# Antibody Fv design against an HPF/RaiA family protein

The starting design is an antibody Fv that sits across a face of strands and neighbouring loops on its target, an HPF/RaiA family ribosome-associated protein from Ottowia beijingensis. All structures and binding outcomes here are computational estimates, and none has been measured.

Target: MQVFIQTDLHIALTEKQRERFEQDLAKAVGHFDARLTRIEAHLSDVNSARGGDNDKRCLLEARPSGRQPLAVDHQAPTLELAIAGASSKLVSAMESTFGRLASARGADGGLPPVD

Starting design: VH: EVQLVQSGAEVKKPGASVKVSCKASGYTFTKYFIYWVRQAPGQGLEWIGEIDPDIGDTNFNEKFKSRATLTVDTSTSTAYLELSSLRSEDTAVYYCARYFGNYYWGQGTLVTVSS VL: DIQMTQSPSSLSASVGDRVTITCKASQNVQFFLAWFQQKPGKAPKGLIRSATLLESGVPSRFSGSGSGTDFTLTISSLQPEDFATYYCQQYSSYNHTFGQGTKVEIK

This is the structural model for those sequences.
């Protein structure tokens, strides 16, 4: 599984922050590693001029093997919390998508075939 | 600096095959998809298909699936499009592009199919 | 396949004008929409991903909006280098599809 992080104009990441966030994303969805090819996180600063609560946003796009992509987002006071919240939503979406189909295919948990 | 450098122009007869190369540099080749697009003279863009260089999986526009082959050579960081059973309507500029993250495009390869 | 329809097919504008190009998808593509710029004889150049995310090195006068089926590319103040053809592309399905293009010409 490959992980990508993109930012808007208002967010600057150090190389160490980028690597840490990539590792956090990979760990959060790790039990789907055989079922995901790519994850892309889009980090943005919403309401930055006003300094309001929940001004960081993480949009996750995921490319499951043999399935159409999924997207979730989360807003939070920090990038770390936005990433964690979006990761949790993606796990829930993946469980809904693959849990029903995995039950139909048996215990080994193989992905459904491409349509 | 990310670069995609394509092979030179080709002139082919109907019924022949063509193989266009796309050499990537400036990034980790297996981290990003390579996709292929063509543009007939005076026409818009038409997506041909994509390849994941990490695992070799491909997806195609159904129009091309029976005639197109996408391959990679990870040792040279090069992607290939082969199109068989060429017709005059296959005359186009063929582009490779990197997908995920920022898009980067090759310079294009003109393939002319004429009697 | 998901059909992408751009409007207008062409437009004439002056330097400094605000330009708006729309793209409609035949099915819900969520945020999976990109915009490209192409000048004659050149490869396309990426402008926007995920409907609204400006690609690195693209001037801030370019912006994207929309989700689902209706999308807009806006150039807030047209510059001489912006006269080109613009394409939208959906990547929600395996078969990625482009709009037919919008040519932006000097008035």
């Amino acid at each position: 599984m490959q992980v990508f992080i993109q930012t808007d104009l208002h967010i600057a990441l150090t190389e160490k922050q980028r690597e840490r966030f990539e590792q956090d994303l990979a760990k959060a969805v790790g039990h789907f590693d055989a079922r995901l090819t790519r994850i892309e996180a889009h980090l943005s600063d919403v309401n930055s001029a006003r300094g309001g609560d929940n001004d960081k946003r993480c949009l996750l796009e995921a490319r499951p093997s043999g399935r159409q992509p999924l997207a979730v987002d989360h807003q939070a006071p920090t990038l770390e919390l936005a990433i964690a919240g979006a990761s949790s939503k993606l796990v829930s979406a993946m469980e809904s998508t693959f849990g029903r189909l995995a039950s139909a295919r048996g215990a080994d948990g193989g992905l459904p075939p491409v349509d | 600096e990310v670069q995609l450098v394509q092979s030179g122009a080709e002139v082919k007869k109907p019924g022949a095959s063509v193989k266009v190369s796309c050499k990537a540099s400036g990034y980790t080749f297996t981290k990003y998809f390579i996709y292929w697009v063509r543009q007939a003279p005076g026409q818009g863009l038409e997506w041909i298909g994509e390849i994941d260089p990490d695992i070799g999986d491909t997806n195609f526009n159904e129009k091309f699936k029976s005639r197109a082959t996408l391959t990679v050579d990870t040792s040279t960081s090069t992607a290939y499009l082969e199109l068989s059973s060429l017709r005059s309507e296959d005359t186009a500029v063929y582009y490779c592009a990197r997908y995920f993250g920022n898009y980067y495009w090759g310079q294009g390869t003109l393939v002319t199919v004429s009697s | 396949d998901i059909q992408m329809t751009q409007s207008p097919s062409s437009l004439s504008a002056s330097v400094g004008d605000r330009v708006t190009i729309t793209c409609k998808a035949s099915q819900n593509v969520q945020f999976f929409l990109a915009w490209f710029q192409q000048k004659p004889g050149k490869a396309p150049k990426g402008l926007i991903r995920s409907a609204t995310l400006l690609e690195s090195g693209v001037p801030s006068r370019f912006s994207g909006s929309g989700s689902g089926t209706d999308f807009t590319l806006t150039i807030s103040s047209l510059q001489p280098e912006d006269f080109a053809t613009y394409y939208c592309q959906q990547y929600s399905s395996y078969n990625h599809t482009f709009g037919q293009g919008t040519k932006v010409e000097i008035k």

Numbering runs sequentially along each chain and follows no antibody scheme. Heavy-chain K31, Y32 and F100 gather around target F4, while heavy-chain D52 and E50 form salt bridges with target R38 and R63, respectively. Light-chain R49 pairs with target E40, light-chain F31 and F32 cover the patch around target L59 and A71, and light-chain Y94 reaches the loop at target G66 and R67.

Trial 1. The edit is heavy-chain D57E in CDR-H2, where the aspartate has no stable contact with the target. It is predicted to be advantageous, and the variant becomes the current lead. The glutamate lies against target S65 and hydrogen-bonds to it and to the backbone of target G66. The extra methylene probably brings the carboxylate within reach of this loop.

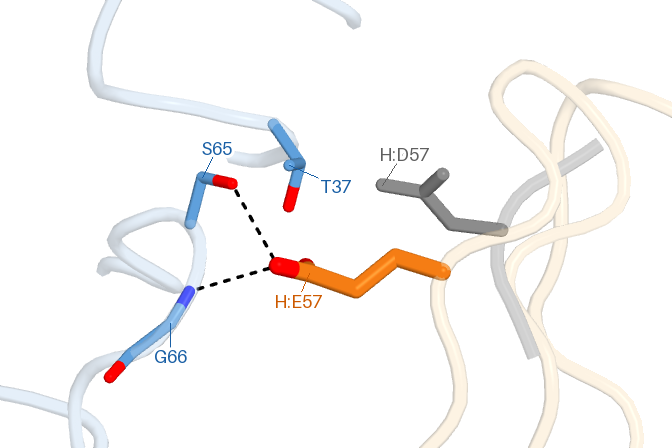
Heavy-chain D57E near target T37, S65 and G66, with the old side chain gray, the new one orange and target residues blue. Each close-up shows one of several predicted models, with close polar atoms joined by dashes; the discussion ignores those that don't recur across predictions.

Trial 2. Heavy-chain Y32W is combined with light-chain S50R and S92E. Heavy-chain Y32 rests on target F4, light-chain S50 hydrogen-bonds to target E61, and light-chain S92 grazes target Q68 and P69. The set is predicted to be highly damaging and is dropped. The variant has no reliable pose. Larger side chains may crowd the interface, but no single edit can be blamed.

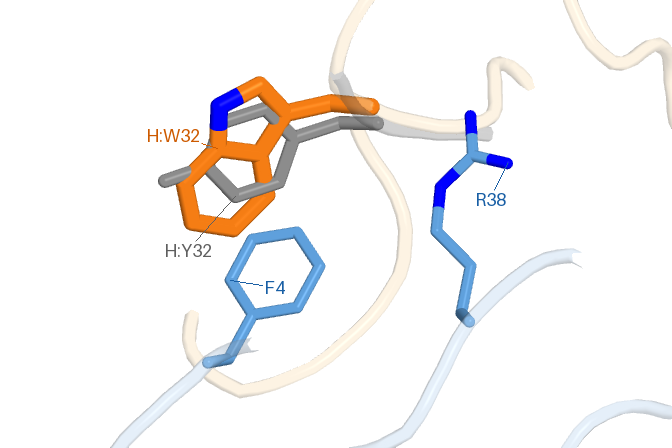
Heavy-chain Y32W with target F4 and R38, the variant laid onto the earlier design's pose.

Trial 3. Light-chain Y94T changes a CDR-L3 tyrosine that lies along target G66 and R67 and hydrogen-bonds to the backbone of the former. A severely damaging effect is predicted, so the tyrosine stays. The complex cannot be modelled with confidence. A short, branched threonine probably cannot cover the loop as an aromatic ring does.

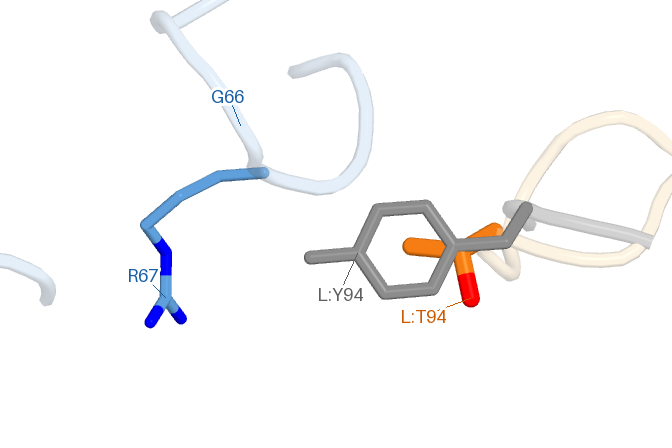
Light-chain Y94T beside target G66 and R67.

Trial 4. Light-chain F32V shrinks a CDR-L1 residue that touches target E61, P69, L70 and A71. The edit is predicted to be advantageous and joins the current lead. The valine only brushes target A71, but light-chain S50 now meets target L59 and light-chain Y91 meets target E61. Removing the ring may let these neighbours settle closer, which suggests that a well-connected residue can still be in the way.

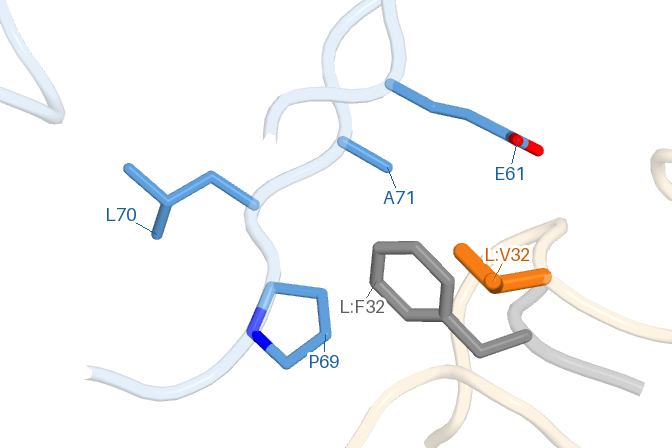
Light-chain F32V with target E61, P69, L70 and A71.

Trial 5. Heavy-chain D54E lengthens a CDR-H2 aspartate that makes only marginal contact with target R38. Prediction marks it as highly damaging, and it is discarded. No dependable pose emerges, and so faint a contact does not explain the loss. The aspartate may help shape its own loop.

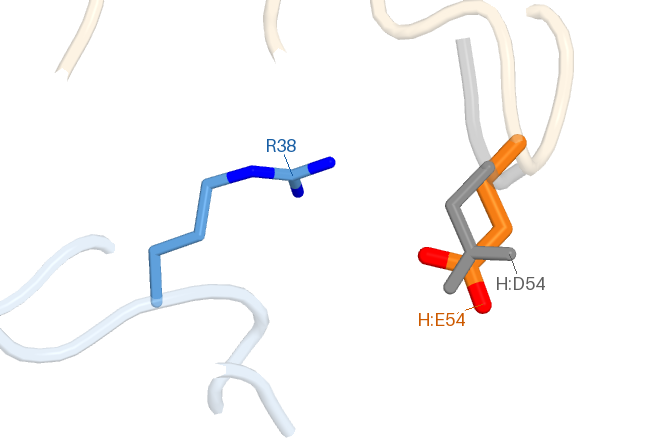
Heavy-chain D54E near target R38.

Trial 6. Light-chain F31K puts a charge in CDR-L1, where the phenylalanine lies on target L59. On its own it is predicted to be strongly damaging, and the current lead is unchanged. The lysine still touches target L59 and forms a salt bridge with target D73, but it also approaches the positive target R57. Heavy-chain F100 picks up target I39, while the hydrogen bonds from heavy-chain E57 to target S65 and from light-chain S50 to target E61 disappear. In this background, repulsion and the shifted contacts may together outweigh the new salt bridge.

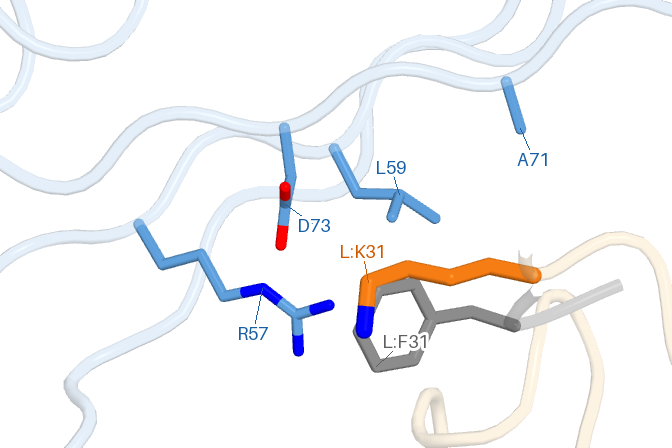
Light-chain F31K with target R57, L59, A71 and D73.

Trial 7. Heavy-chain E50Q neutralizes the CDR-H2 glutamate that forms a salt bridge with target R63. The predicted effect is very damaging, so the glutamate is kept. The variant's placement is uncertain. Since glutamine is nearly the same size, the negative charge is probably what matters.

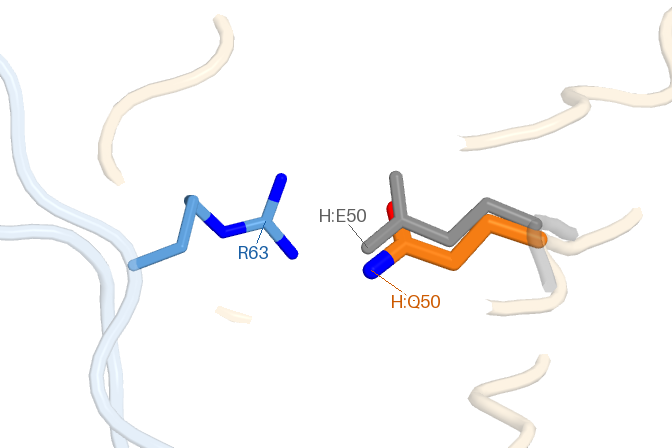
Heavy-chain E50Q with target R63, the variant laid onto the earlier design's pose.

Trial 8. Heavy-chain Y32G removes the CDR-H1 side chain that rests on target F4. This is predicted to be severely damaging and is not carried forward. No trustworthy pose is found. Glycine offers the target's ring little to lean on and may also loosen the loop.

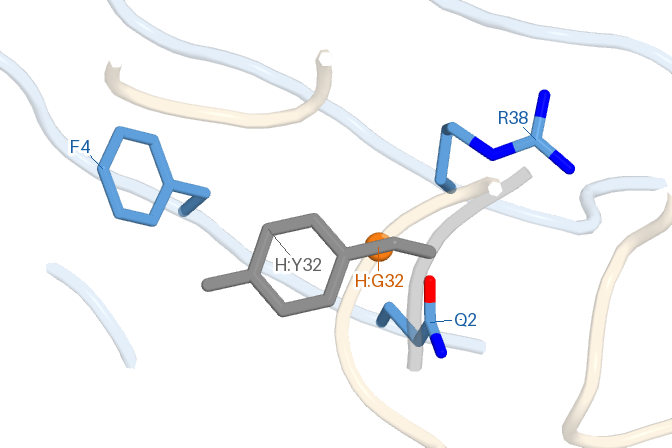
Heavy-chain Y32G near target Q2, F4 and R38.

Trial 9. Heavy-chain Y32L places an aliphatic side chain where the same tyrosine meets target F4. The edit is predicted to be highly damaging, and the tyrosine remains. With no reliable pose for leucine either, hydrophobicity alone seems insufficient. The site may need a flat ring of about tyrosine's size, although tryptophan appears only alongside other edits.

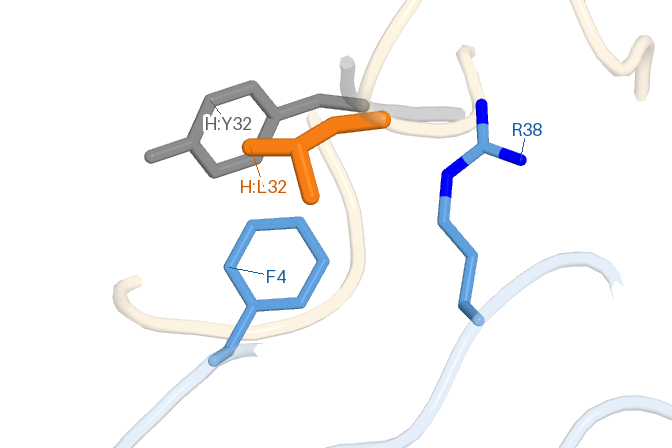
Heavy-chain Y32L with target F4 and R38, the variant laid onto the earlier design's pose.

Trial 10. Heavy-chain F100N alters a CDR-H3 residue in contact with target F4, R38, E40 and R63. A strongly damaging result is predicted, and the edit is set aside. The model cannot place the variant with confidence. A small polar amide probably cannot replace a ring that spans the target's phenylalanine and the nonpolar stems of its charged side chains.

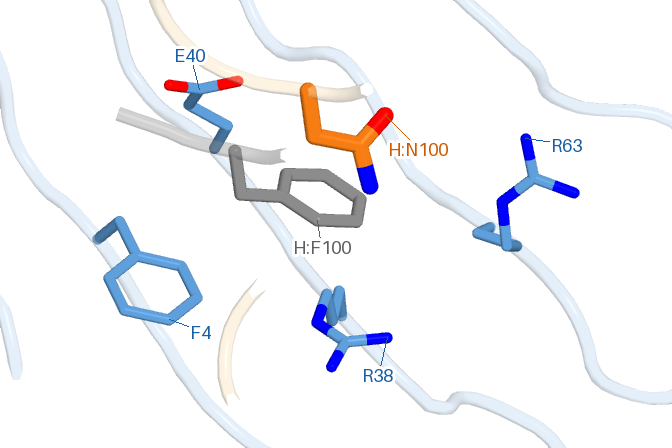
Heavy-chain F100N among target F4, R38, E40 and R63.

Trial 11. Light-chain S93D changes a CDR-L3 serine that skims target Q68 and P69. It is predicted to be tolerated, with essentially no change, and the current lead keeps its serine. The aspartate lies against target Q68 without forming a salt bridge or hydrogen bond to the target, which may be why it adds little.

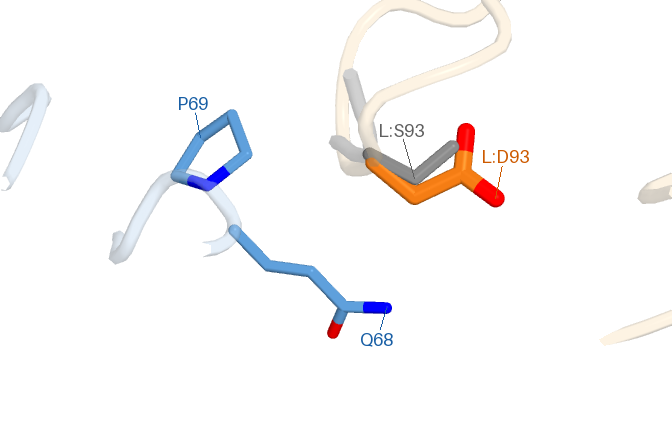
Light-chain S93D beside target Q68 and P69.

Trial 12. Heavy-chain Y99F removes the hydroxyl from a CDR-H3 tyrosine that only lightly touches target R63 in the current lead. The edit is predicted to be very damaging and is dropped. No convincing pose results. The light contact does not account for this, but the hydroxyl hydrogen-bonds to target R63 in the starting design and may suit these charged surroundings.

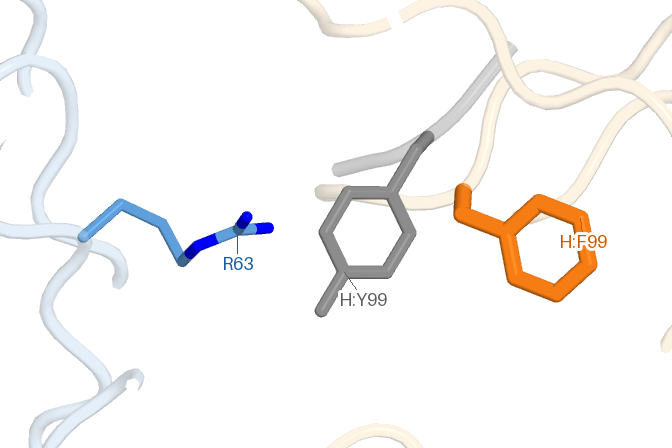
Heavy-chain Y99F with target R63, the variant laid onto the earlier design's pose.

Trial 13. Heavy-chain Y99E puts an acid in place of that same tyrosine at the edge of target R63. The prediction is severely damaging, so the current lead stands. The pose is again unreliable, despite a charge complementary to the arginine. Together with trial 12, this suggests that the position needs both the ring and its hydroxyl.

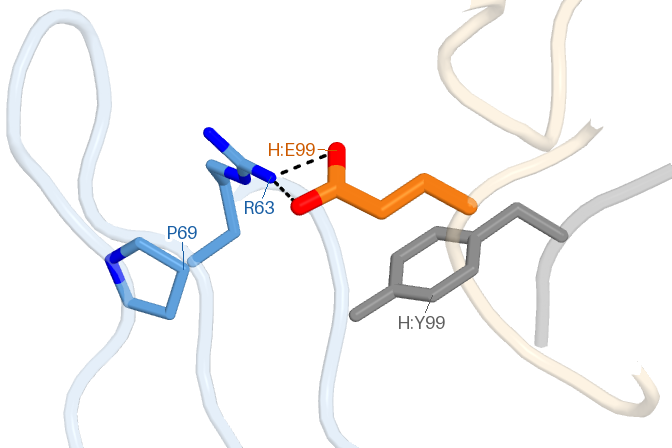
Heavy-chain Y99E near target R63 and P69.

Trial 14. Heavy-chain F33D replaces a CDR-H1 ring that lies against target R38 and R63. It is predicted to be highly damaging and is not kept. The variant lacks a credible pose. Aspartate probably loses the broad contact with the arginines, and it adds a negative charge in an area already served by heavy-chain E50 and D52.

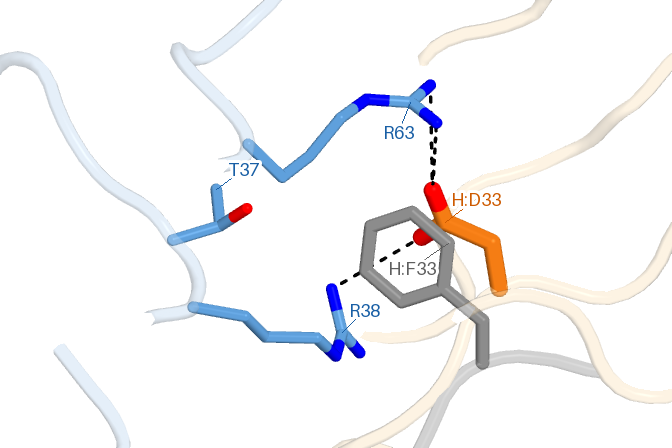
Heavy-chain F33D with target T37, R38 and R63.

Trial 15. Light-chain H96F changes a CDR-L3 histidine with no lasting target contact. The edit is predicted to be advantageous and enters the current lead. The phenylalanine meets target R63 and P69, and heavy-chain Y99 closes against target R63. Light-chain Y94 gains contact with target P69 and a backbone hydrogen bond to target Q68, while light-chain R49 loses a salt bridge to target E61. The larger, nonpolar ring probably fills a gap beside the proline and helps seat the loop.

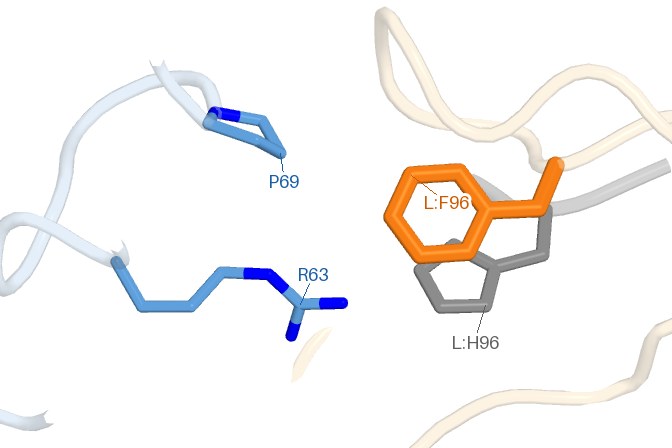
Light-chain H96F with target R63 and P69.

Trial 16. Light-chain F31K, Y91R and Y94F are made together. In the current lead, light-chain F31 covers target L59, A71, V72 and D73, and light-chain Y91 touches and hydrogen-bonds to target E61. Light-chain Y94 lies on target Q68 and P69. The combination is predicted to be advantageous, and all three edits are carried forward. Light-chain K31 sits against target R57 despite their like charges, and light-chain R91 just grazes target P69. Light-chain F94 keeps the loop contacts and adds target R63. Light-chain R49, S50 and L53 gain contact with target Q6, H42 and T7, respectively. Heavy-chain Y99 and light-chain F96 lose their packing against target R63, and light-chain S50 loses its hydrogen bond to target E61. The light chain may be settling into a different fit, but no edit can be credited separately. The contrast with trial 6 suggests that the effect of light-chain F31K depends on its surroundings.

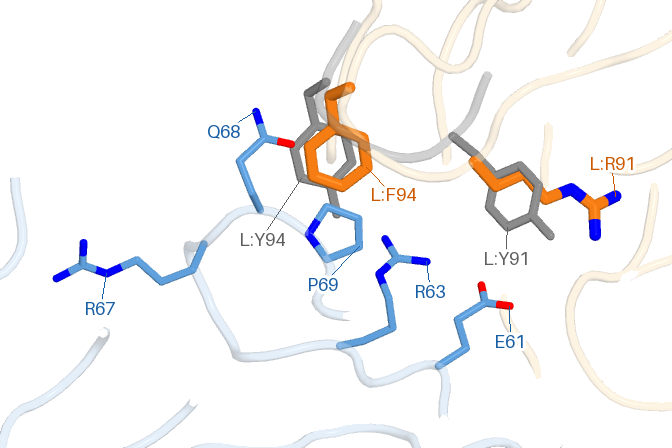
Light-chain Y94F and Y91R with target E61, R63, R67, Q68 and P69.

The best design overall comes from trial 16 and carries heavy-chain D57E with light-chain F31K, F32V, Y91R, Y94F and H96F. Its interface is modelled with confidence, and it is predicted to be far better than the starting design.

Final design: VH: EVQLVQSGAEVKKPGASVKVSCKASGYTFTKYFIYWVRQAPGQGLEWIGEIDPDIGETNFNEKFKSRATLTVDTSTSTAYLELSSLRSEDTAVYYCARYFGNYYWGQGTLVTVSS VL: DIQMTQSPSSLSASVGDRVTITCKASQNVQKVLAWFQQKPGKAPKGLIRSATLLESGVPSRFSGSGSGTDFTLTISSLQPEDFATYYCQQRSSFNFTFGQGTKVEIK

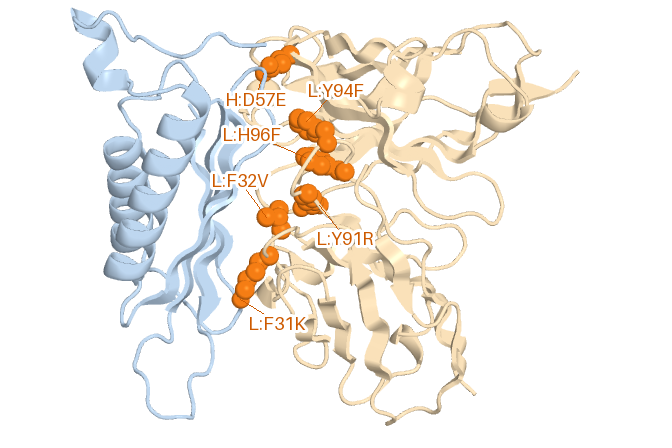
The whole final complex, with the target pale blue, the binder pale orange and side chains that differ from the start shown as orange spheres.

The predictions favor a binder that meets target F4, R38 and R63 with both rings and acids. The rings are heavy-chain Y32, F33 and F100, along with heavy-chain Y99, whose hydroxyl reaches target E61 in the final model. The acids are heavy-chain E50, opposite target R63, and heavy-chain D52, opposite target R38, although the latter is never varied. Along the target loop from S65 to P69, the models prefer the longer glutamate at heavy-chain 57 and aromatic side chains at light-chain 94 and 96. At light-chain 32, valine is favored over phenylalanine.

The predictions argue against trading the heavy-chain rings for smaller or charged residues, neutralizing heavy-chain E50, removing the hydroxyl of heavy-chain Y99, lengthening heavy-chain D54 or shrinking light-chain 94 to threonine. A lysine at light-chain 31, next to target R57, is supported only within the final combination.